Q: The target is SdhE, the FAD assembly factor of Pseudomonadota, a small helical protein that helps load FAD onto succinate dehydrogenase. The binder is a nanobody, and both chains are numbered sequentially as shown.
Target: MDNQLLLKKILYRSKYRGCKETDFLLGNFFTNHAQDLEQYDLELCEDFLNEDDMMIYDWIVTKDDFPKKYQKIILAIRNFHDINR
Starting nanobody: QVQLVESGGGPVEAGGSLRLSCAASGRNLRFYSLAWFRQAPGKEREFLSVLRLLINEISIADSVKGRFTMSRDPAKITVYLQMNGLKPEDTAVYYCAALKRGSRDDSYDPEEYDDWGQGTQVTVSS

This is the structural model for those sequences.
């Protein structure tokens, strides 16, 4: 898949999810990191964005634990929003 | 866990006004919804209003729209319920409540709320 197409898909999916809080957290993060998203493995970013909105919200905000494969991106999102568990 | 302390209740004559305050404390409060409920004697808790802090969005129950407004202190996590045109039917214990989660639906059900204040009594005389 063309990285530009995958990047556009990631940016769109991060903004239009249905949960307003999750839209805020993901849309702002991915928009501000569009230029360097490859450090997070774009296919893994897509997998993360395919997870359930409430699950994503809980991993970022509420819970101490999360799937290990998403650790880098979850911690980056937490850091971007100054979220201390 | 969020700690919630309501204040500002008391006796008031019909047609009068009161402003209730809810001081909230705890970690990561910006990710909470803060809501006002009330409970009249012998009745179930009634949703009045909710503020979703992360997105700064307020919803108010139709039954009190136009008379009650919700607001917040921009500098701290204190939310207010301004009550105008008070009626004897508004007599109740008023509660502040907190819910930590995102929701696709409005959270009008008191059972979804995790933390509650002790309440403040509002008594409206005719």
């Amino acid at each position: 898949m063309d990285n530009q197409l995958l990047l556009k898909k990631i940016l769109y999916r991060s903004k239009y999810r249905g949960c307003k809080e999750t839209d805020f957290l993901l849309g702002n993060f991915f928009t501000n990191h569009a230029q360097d998203l490859e450090q997070y493995d774009l296919e893994l970013c897509e997998d993360f964005l395919n997870e359930d909105d409430m699950m994503i919200y809980d991993w970022i905000v509420t819970k101490d634990d999360f799937p290990k494969k998403y650790q880098k991106i979850i911690l980056a999102i937490r850091n971007f929003h100054d979220i201390n568990r | 866990q969020v700690q919630l302390v309501e204040s500002g209740g008391g006796p008031v004559e019909a047609g009068g006004s009161l402003r209730l305050s809810c001081a909230a404390s705890g970690r990561n409060l910006r990710f909470y919804s803060l809501a006002w409920f009330r409970q009249a004697p012998g009745k179930e808790r009634e949703f009045l209003s909710v503020l979703r802090l992360l997105i700064n969005e307020i919803s108010i129950a139709d039954s009190v729209k136009g008379r009650f407004t919700m607001s917040r202190d921009p500098a701290k996590i204190t939310v207010y319920l301004q009550m105008n045109g008070l009626k004897p039917e508004d007599t109740a214990v008023y509660y502040c409540a907190a819910l930590k989660r995102g929701s696709r639906d409005d959270s009008y059900d008191p059972e979804e709320y995790d933390d509650w204040g002790q309440g403040t009594q509002v008594t409206v005389s005719s």
Where does the nanobody sit, and how firm is the evidence?

A: It covers a helical surface around the target's Lys20 to Leu25 and Met54 to Thr62, plus the end of the chain, His81 to Arg85. In the first loop (CDR1), the side chains of binder Asn28 and Arg30 hydrogen-bond to the target's backbone near its end, while Phe31 packs on Val61 and Ile83. In CDR2, Arg52 and Glu57 pair with the target's Glu21 and Lys20, and Leu54 and Ile55 pack close by. In CDR3, Arg104 pairs with Asp53. Structures and binding outcomes alike are computed; nothing here has been measured.

Q: The first design carries F31L in CDR1, R52F in CDR2 and R104L in CDR3. Do these edits improve binding to the target?

A: No, binding is predicted to get worse, so the parent sequence stays as it is. Phe31 packs on the target's Val61 and Ile83, while Arg52 and Arg104 form salt bridges with Glu21 and Asp53. The new side chains have no reliably modelled position. A likely reason is that Phe and Leu cannot replace the two arginines' charge pairing, though the three edits are not separated.

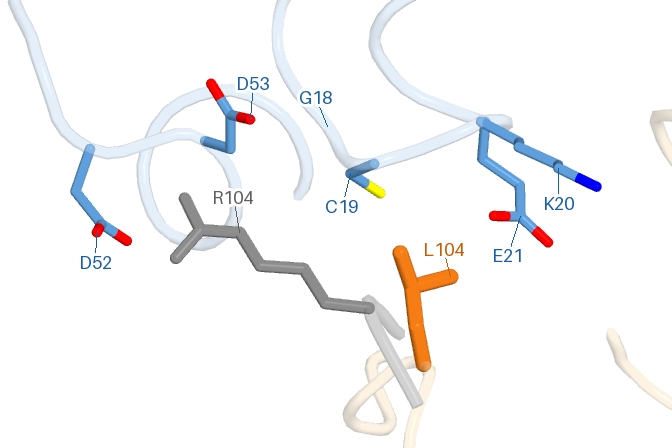
R104L near the target's Cys19 and Asp53, with the old side chain in gray, the new one in orange and the target's residues in blue. Throughout, dashed lines are the polar contacts of just the one model drawn; the text goes by what most predictions agree on, which may be fewer bonds.

Q: Next, L99R and K100A, neighbours in CDR3. Weaker or stronger?

A: Stronger, by prediction, and both edits carry forward into the parent sequence. Residue 99 has no lasting target contact before or after. Lys100 only grazes the target's Val61 and Thr62; Ala100 touches them just as lightly, along with Tyr57 and Asp58. Elsewhere, binder Phe31 now also packs on Tyr57, while Leu54 loses Leu25 and Arg104 loses its salt bridge with Asp53. Perhaps a small, uncharged residue suits this spot better than lysine, but the contacts explain the gain only in part.

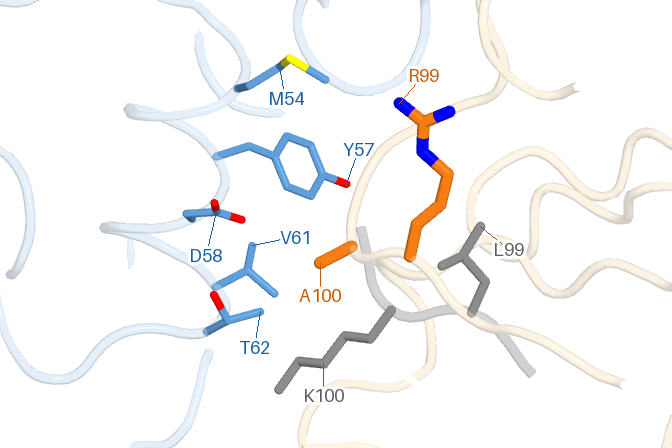
K100A and L99R beside the target's Tyr57, Asp58, Val61 and Thr62.

Q: Give a verdict on R27W in CDR1 with G102H in CDR3: tighter, looser, or same binding?

A: Looser, the model expects, so neither edit is kept. Trp27 does pack on the target's Asn84, where Arg27 only brushes Asn84 and Arg85. His102 swaps faint contacts with Cys19 and Glu21 for equally faint ones with Met54 and Asp58. Meanwhile binder Phe31 loses its packing on Tyr57, and Arg101 its packing on Met54. The bulk of the new side chains may disturb those neighbours.

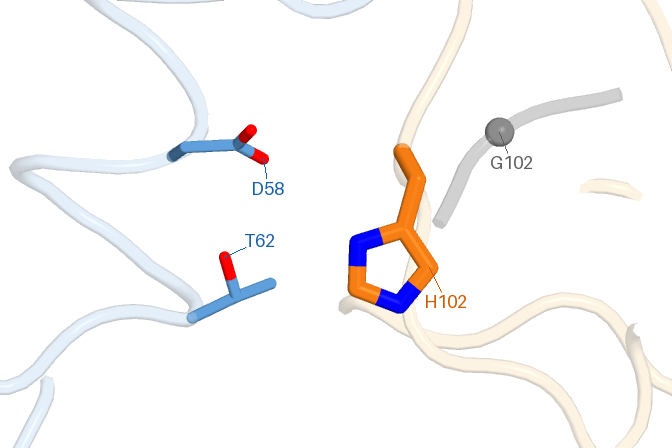
G102H near the target's Asp58 and Thr62.

Q: Are Y32Q in CDR1 and L54D in CDR2 tolerated without loss of affinity?

A: No, a large loss of affinity is predicted, and the parent sequence is unchanged. Tyr32 lightly touches the target's Val61 and Thr62, and Leu54 packs on Glu21 and Phe24. Neither replacement can be placed with confidence. Asp54 would put a negative charge near Glu21 in place of a greasy side chain, a plausible source of trouble, but the share owed to each edit is unknown.

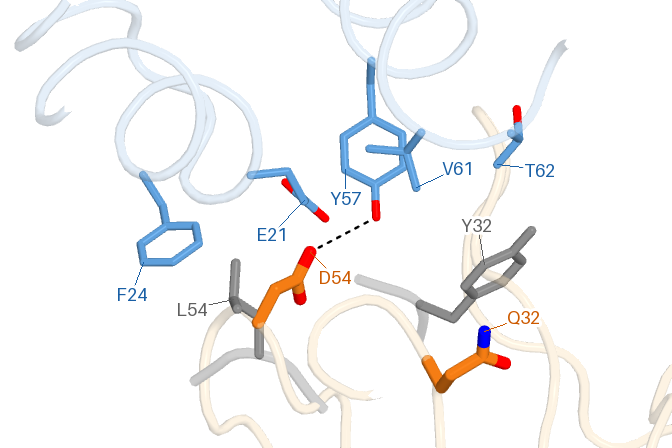
L54D and Y32Q, with the target's Glu21, Phe24, Val61 and Thr62.

Q: What is the expected binding outcome of S103F and R104F, side by side in CDR3, relative to the parent sequence?

A: Likely impaired, so both are dropped. Ser103 makes only slight contact with the target's Glu21, and Arg104 has no lasting contact at this stage. The model gives no trustworthy position for either phenylalanine. Little is lost on paper, so the contacts don't account for the result; two bulky, greasy neighbours may simply fit poorly beside a charged surface.

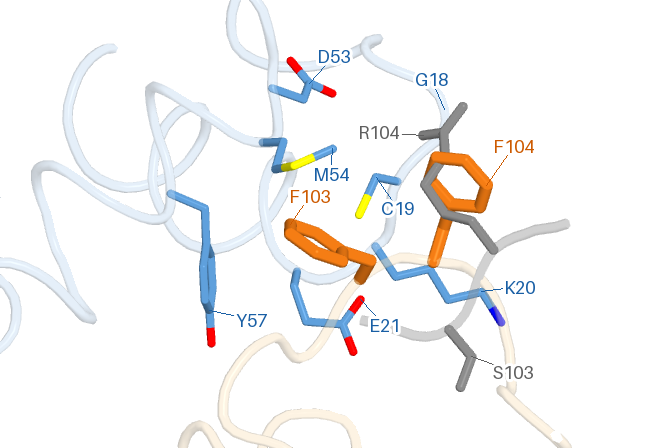
R104F and S103F near the target's Cys19, Glu21, Asp53 and Met54.

Q: Suppose R27H in CDR1 and R101I in CDR3 were present. Would this binder become a poorer binder of the target?

A: No, it is predicted to be about as good as before, which is not enough to replace the parent sequence. His27 keeps a faint touch on the target's Asn84 but not on Arg85. Arg101 packs on Met54, whereas Ile101 packs on Glu21 and Tyr57, and binder Phe31 adds packing on Phe24. One set of modest contacts seems to stand in for another.

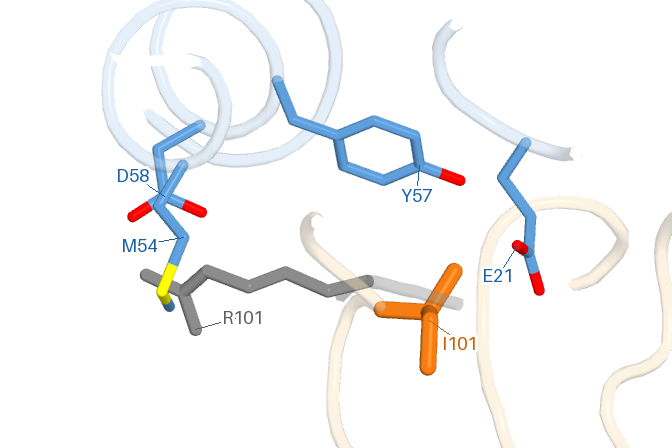
R101I near the target's Glu21, Met54 and Tyr57.

Q: Do R27Y and F31G, both in CDR1, improve binding to the target?

A: No, they make predicted binding much worse, and neither is kept. Arg27 contributes little, but Phe31 packs on the target's Tyr57, Val61 and Ile83, and its backbone hydrogen-bonds to Tyr57. With the edits, the modelled placement of both residues becomes unreliable. Glycine has no side chain to fill that greasy patch, which probably matters, although R27Y is present too.

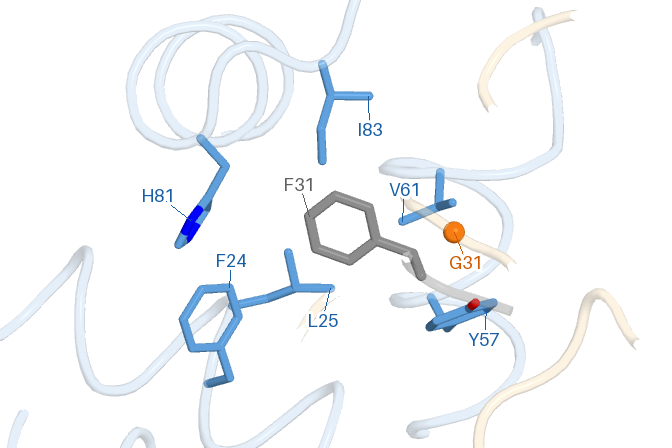
F31G at the target's Tyr57, Val61 and Ile83.

Q: Weaker or stronger: the binder with Y32L in CDR1 and R101L in CDR3?

A: Much weaker, according to the model, so the parent sequence stands. Tyr32 rests lightly against the target's Val61 and Thr62, and Arg101 packs on Met54. Neither leucine gets a dependable position. Leucine is greasy but lacks tyrosine's ring and hydroxyl, which may count at position 32; the pairing leaves that unproven.

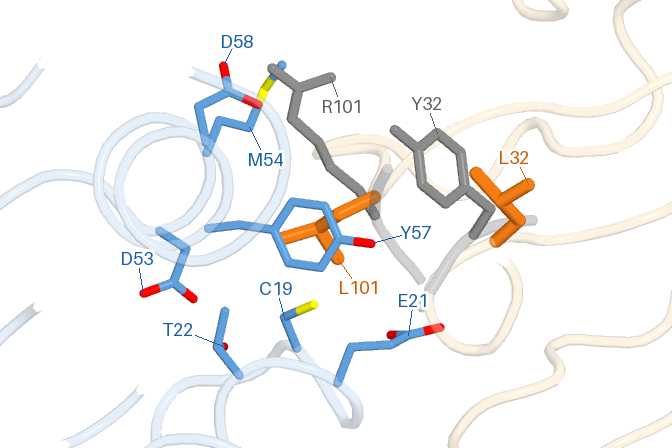
R101L and Y32L, with the target's Met54, Tyr57 and Asp58 among the residues drawn.

Q: Give a verdict on R27Y in CDR1, this time with D106S in CDR3: tighter, looser, or same binding?

A: Looser, by prediction, and both edits are left out. Tyr27 packs on the target's Asn84, seemingly more than Arg27 manages with its slight touches on Asn84 and Arg85. Residue 106 has no lasting target contact in either form. The contacts therefore don't explain the loss.

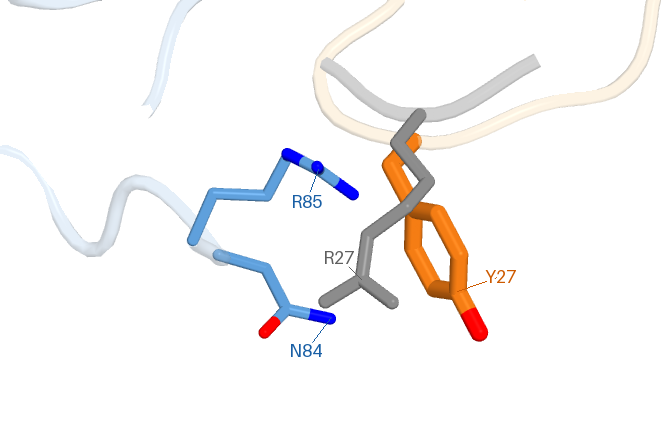
R27Y beside the target's Asn84 and Arg85.

Q: Is F31Y in CDR1, together with R104V in CDR3, tolerated without loss of affinity?

A: Yes, tolerated, with predicted affinity roughly unchanged, so the parent sequence is kept. Tyr31 holds Phe31's packing on the target's Tyr57, Val61 and Ile83 and its backbone bond to Tyr57. It adds packing on Leu25 and a side-chain hydrogen bond to the backbone of His81. Binder Asn28 gains a bond to Asn84, but Arg30 loses its own bond to His81, so gains and losses may cancel. Residue 104 has no lasting contact either way.

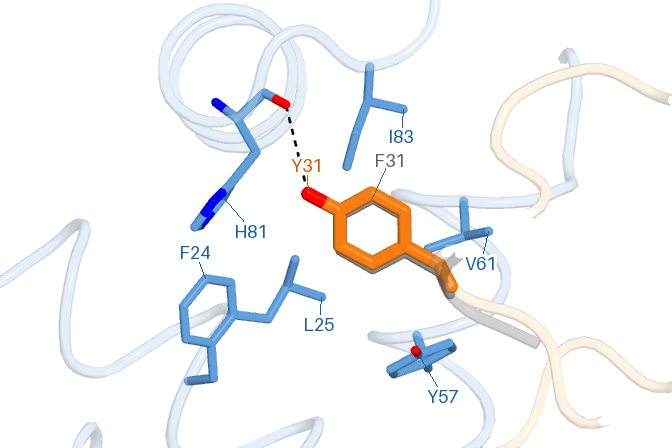
F31Y among the target's Leu25, Tyr57, Val61, His81 and Ile83.

Q: What is the expected outcome of Y32I in CDR1 with R52S and L54I in CDR2, relative to the parent sequence?

A: Likely impaired, and by a wide margin; none of the three is kept. Tyr32 touches the target's Val61 and Thr62, Arg52 forms a salt bridge with Glu21, and Leu54 packs on Glu21 and Phe24. All three replacements lack a credible modelled position. Serine cannot supply arginine's charge opposite Glu21, a probable part of the loss, but the edits are not isolated.

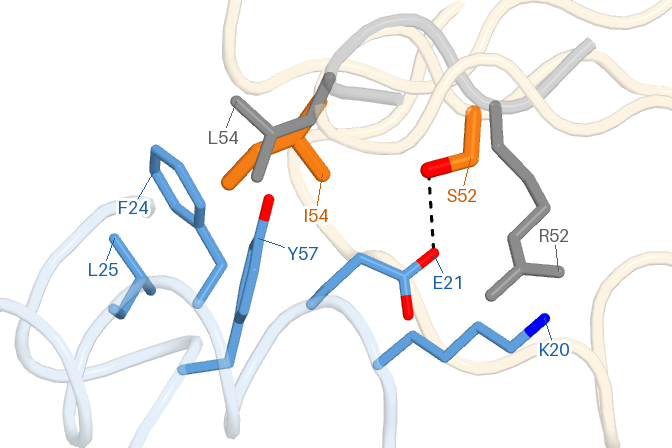
L54I and R52S near the target's Glu21, Phe24 and Leu25.

Q: Suppose F31W in CDR1 and S103R in CDR3 were present. Would this binder become a poorer binder?

A: No, a far better one, by prediction, and both edits join the parent sequence. Trp31 keeps Phe31's contacts with the target's Tyr57, Val61 and Ile83 and also packs on Phe24, Leu25 and His81. Arg103 packs on Met54, where Ser103 only grazes Glu21. Binder Arg27 now pairs with Asp64, Asn28 bonds to Asn84, and the backbone of Gly102 bonds to Thr22; only Ile55's packing on Glu21 goes. Tryptophan's larger aromatic surface probably helps, but the two edits' shares cannot be divided.

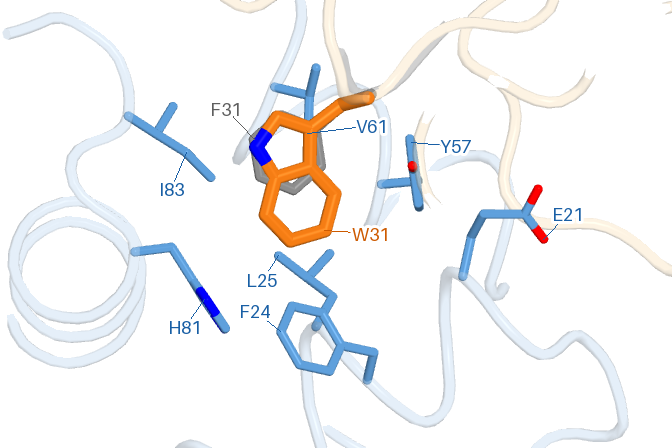
F31W among the target's Phe24, Leu25, Tyr57, Val61, His81 and Ile83.

Q: Do N28V and Y32F in CDR1, with L54F in CDR2, improve binding to the target?

A: No, they make it far worse in the model's estimate, so the parent sequence holds. Asn28's side chain hydrogen-bonds to the backbone of the target's Val61 and Asn84 and to Asn84's side chain, and it packs on Ile83. Tyr32 packs on Thr62, and Leu54 on Glu21 and Phe24. The new residues have no confident placement. Valine cannot make Asn28's hydrogen bonds, a likely contributor among three.

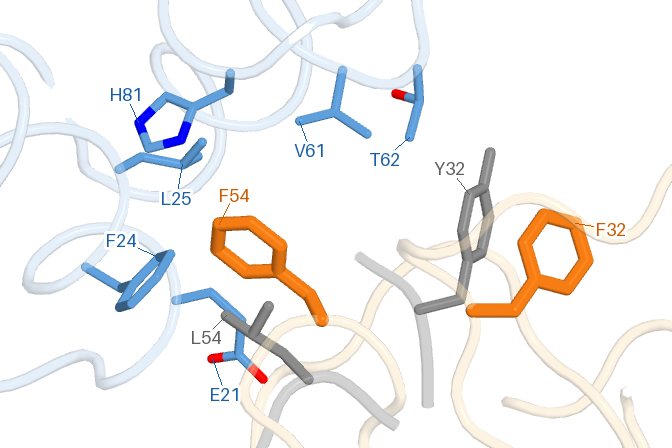
L54F and Y32F near the target's Glu21, Phe24 and Thr62.

Q: Weaker or stronger: the binder with R27S and N28F in CDR1 and R101Q in CDR3?

A: Weaker, as predicted, and none is adopted. Ser27 loses Arg27's salt bridge with the target's Asp64. Phe28 packs on Ile83, Asn84 and Arg85 but gives up Asn28's hydrogen bonds. Gln101 packs on Glu21 instead of Met54. Added greasy contact apparently does not repay the lost polar ones.

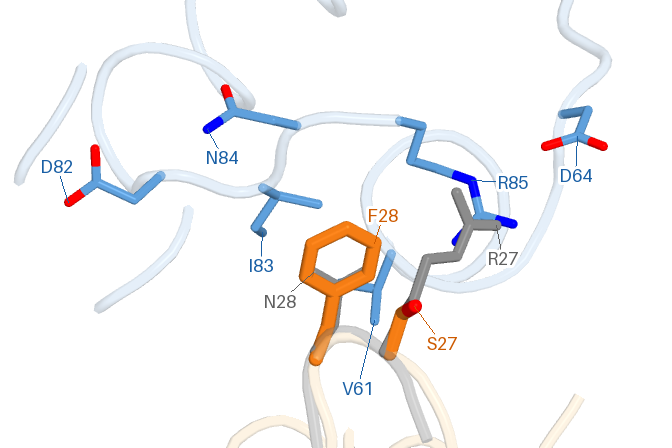
N28F and R27S near the target's Val61, Asp64, Ile83 and Asn84.

Q: Give a verdict on R52Y in CDR2 with A100Y and R101Y in CDR3: tighter, looser, or same binding?

A: Much looser, the model predicts, and the parent sequence stays put. Arg52 pairs with the target's Glu21, Ala100 packs on Tyr57, and Arg101 packs on Met54. None of the tyrosines can be positioned reliably. Losing the charge at 52 and crowding at 100 are both possible causes, not separable here.

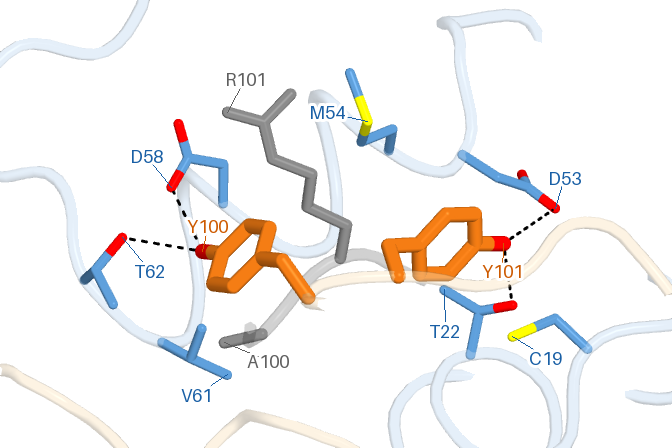
R101Y and A100Y near the target's Met54, Asp58, Val61 and Thr62.

Q: Is N28S in CDR1, with R104S in CDR3, tolerated without loss of affinity?

A: No, a large loss is predicted, and both are rejected. Ser28 merely grazes the target's Asp82 and Ile83, without Asn28's hydrogen bonds. Arg104, which now packs on Gly18 and bonds to its backbone, gives way to a serine barely reaching Cys19. Binder Arg27's salt bridge and Gly102's backbone bond to Thr22 vanish too. Serine is polar but shorter, perhaps too short at both places.

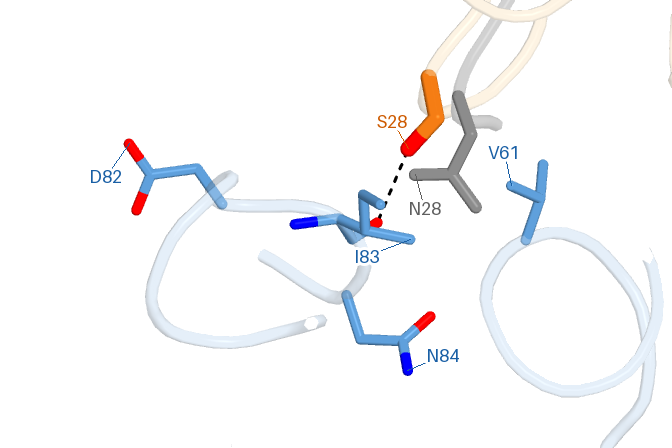
N28S near the target's Val61, Asp82, Ile83 and Asn84.

Q: What is the expected outcome of R101G, D109E and E111S, all in CDR3, relative to the parent sequence?

A: Likely improved, and all three edits are carried forward. Arg101 packs on the target's Met54, while Gly101 only skims Glu21 and Tyr57. Residues 109 and 111 have no lasting contact before or after. Around them, Arg52 adds packing on Glu21, Gly102's backbone bond moves from Thr22 to Glu21, and Arg103 gains a salt bridge with Asp58. Removing a bulky side chain at 101 may give its neighbours room, though no edit is tested alone.

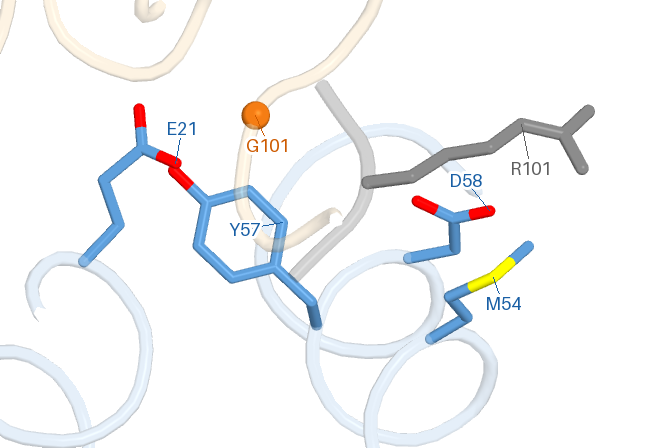
R101G near the target's Glu21, Met54, Tyr57 and Asp58.

Q: Which sequence is the overall best, then?

A: It is this parent sequence, with L99R, K100A, F31W, S103R, R101G, D109E and E111S, predicted to bind far better than the starting nanobody.
Best design: QVQLVESGGGPVEAGGSLRLSCAASGRNLRWYSLAWFRQAPGKEREFLSVLRLLINEISIADSVKGRFTMSRDPAKITVYLQMNGLKPEDTAVYYCAARAGGRRDDSYEPSEYDDWGQGTQVTVSS

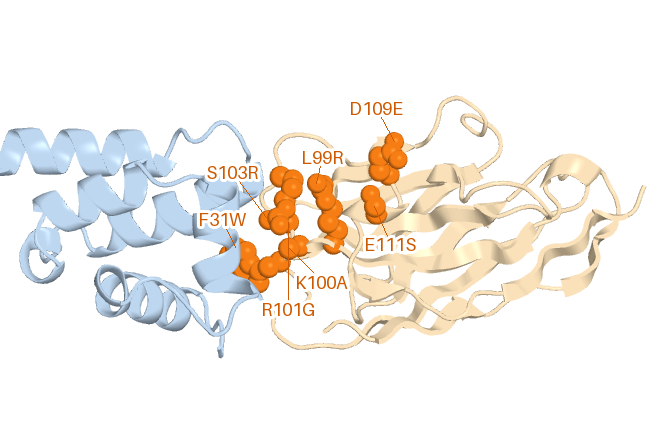
The whole complex, target in pale blue and binder in pale orange, with the side chains that differ from the start as orange spheres.

Q: What does this target want from a binder?

A: The predictions favor a broad aromatic at binder position 31, over the target's Phe24, Leu25, Tyr57, Val61, His81 and Ile83. Trp appears in the best design, Tyr roughly matches Phe, and designs with Leu or Gly lose. Position 28 favors Asn, whose side chain bonds to the target's backbone; Val, Phe and Ser all appear in losing designs.

In CDR2, keep Arg52 opposite Glu21 and Leu54 against Glu21 and Phe24. Every design changing either one loses, as does every design changing Tyr32, even to Phe, though always alongside other edits. Glu57, paired with Lys20, and Ile55 are never varied, so their value is inferred from contacts alone.

In CDR3, Arg103 suits Met54 and Asp58, while small residues at 100 and 101 appear in the better designs. Tyr at both, with R52Y, goes with a heavy loss. Ile at 101 is neutral alongside R27H, so bulk there is not always costly. Avoid trading the polar and charged contacts for grease, and avoid acid beside Glu21. Most edits travel together, so these are leanings, not isolated effects.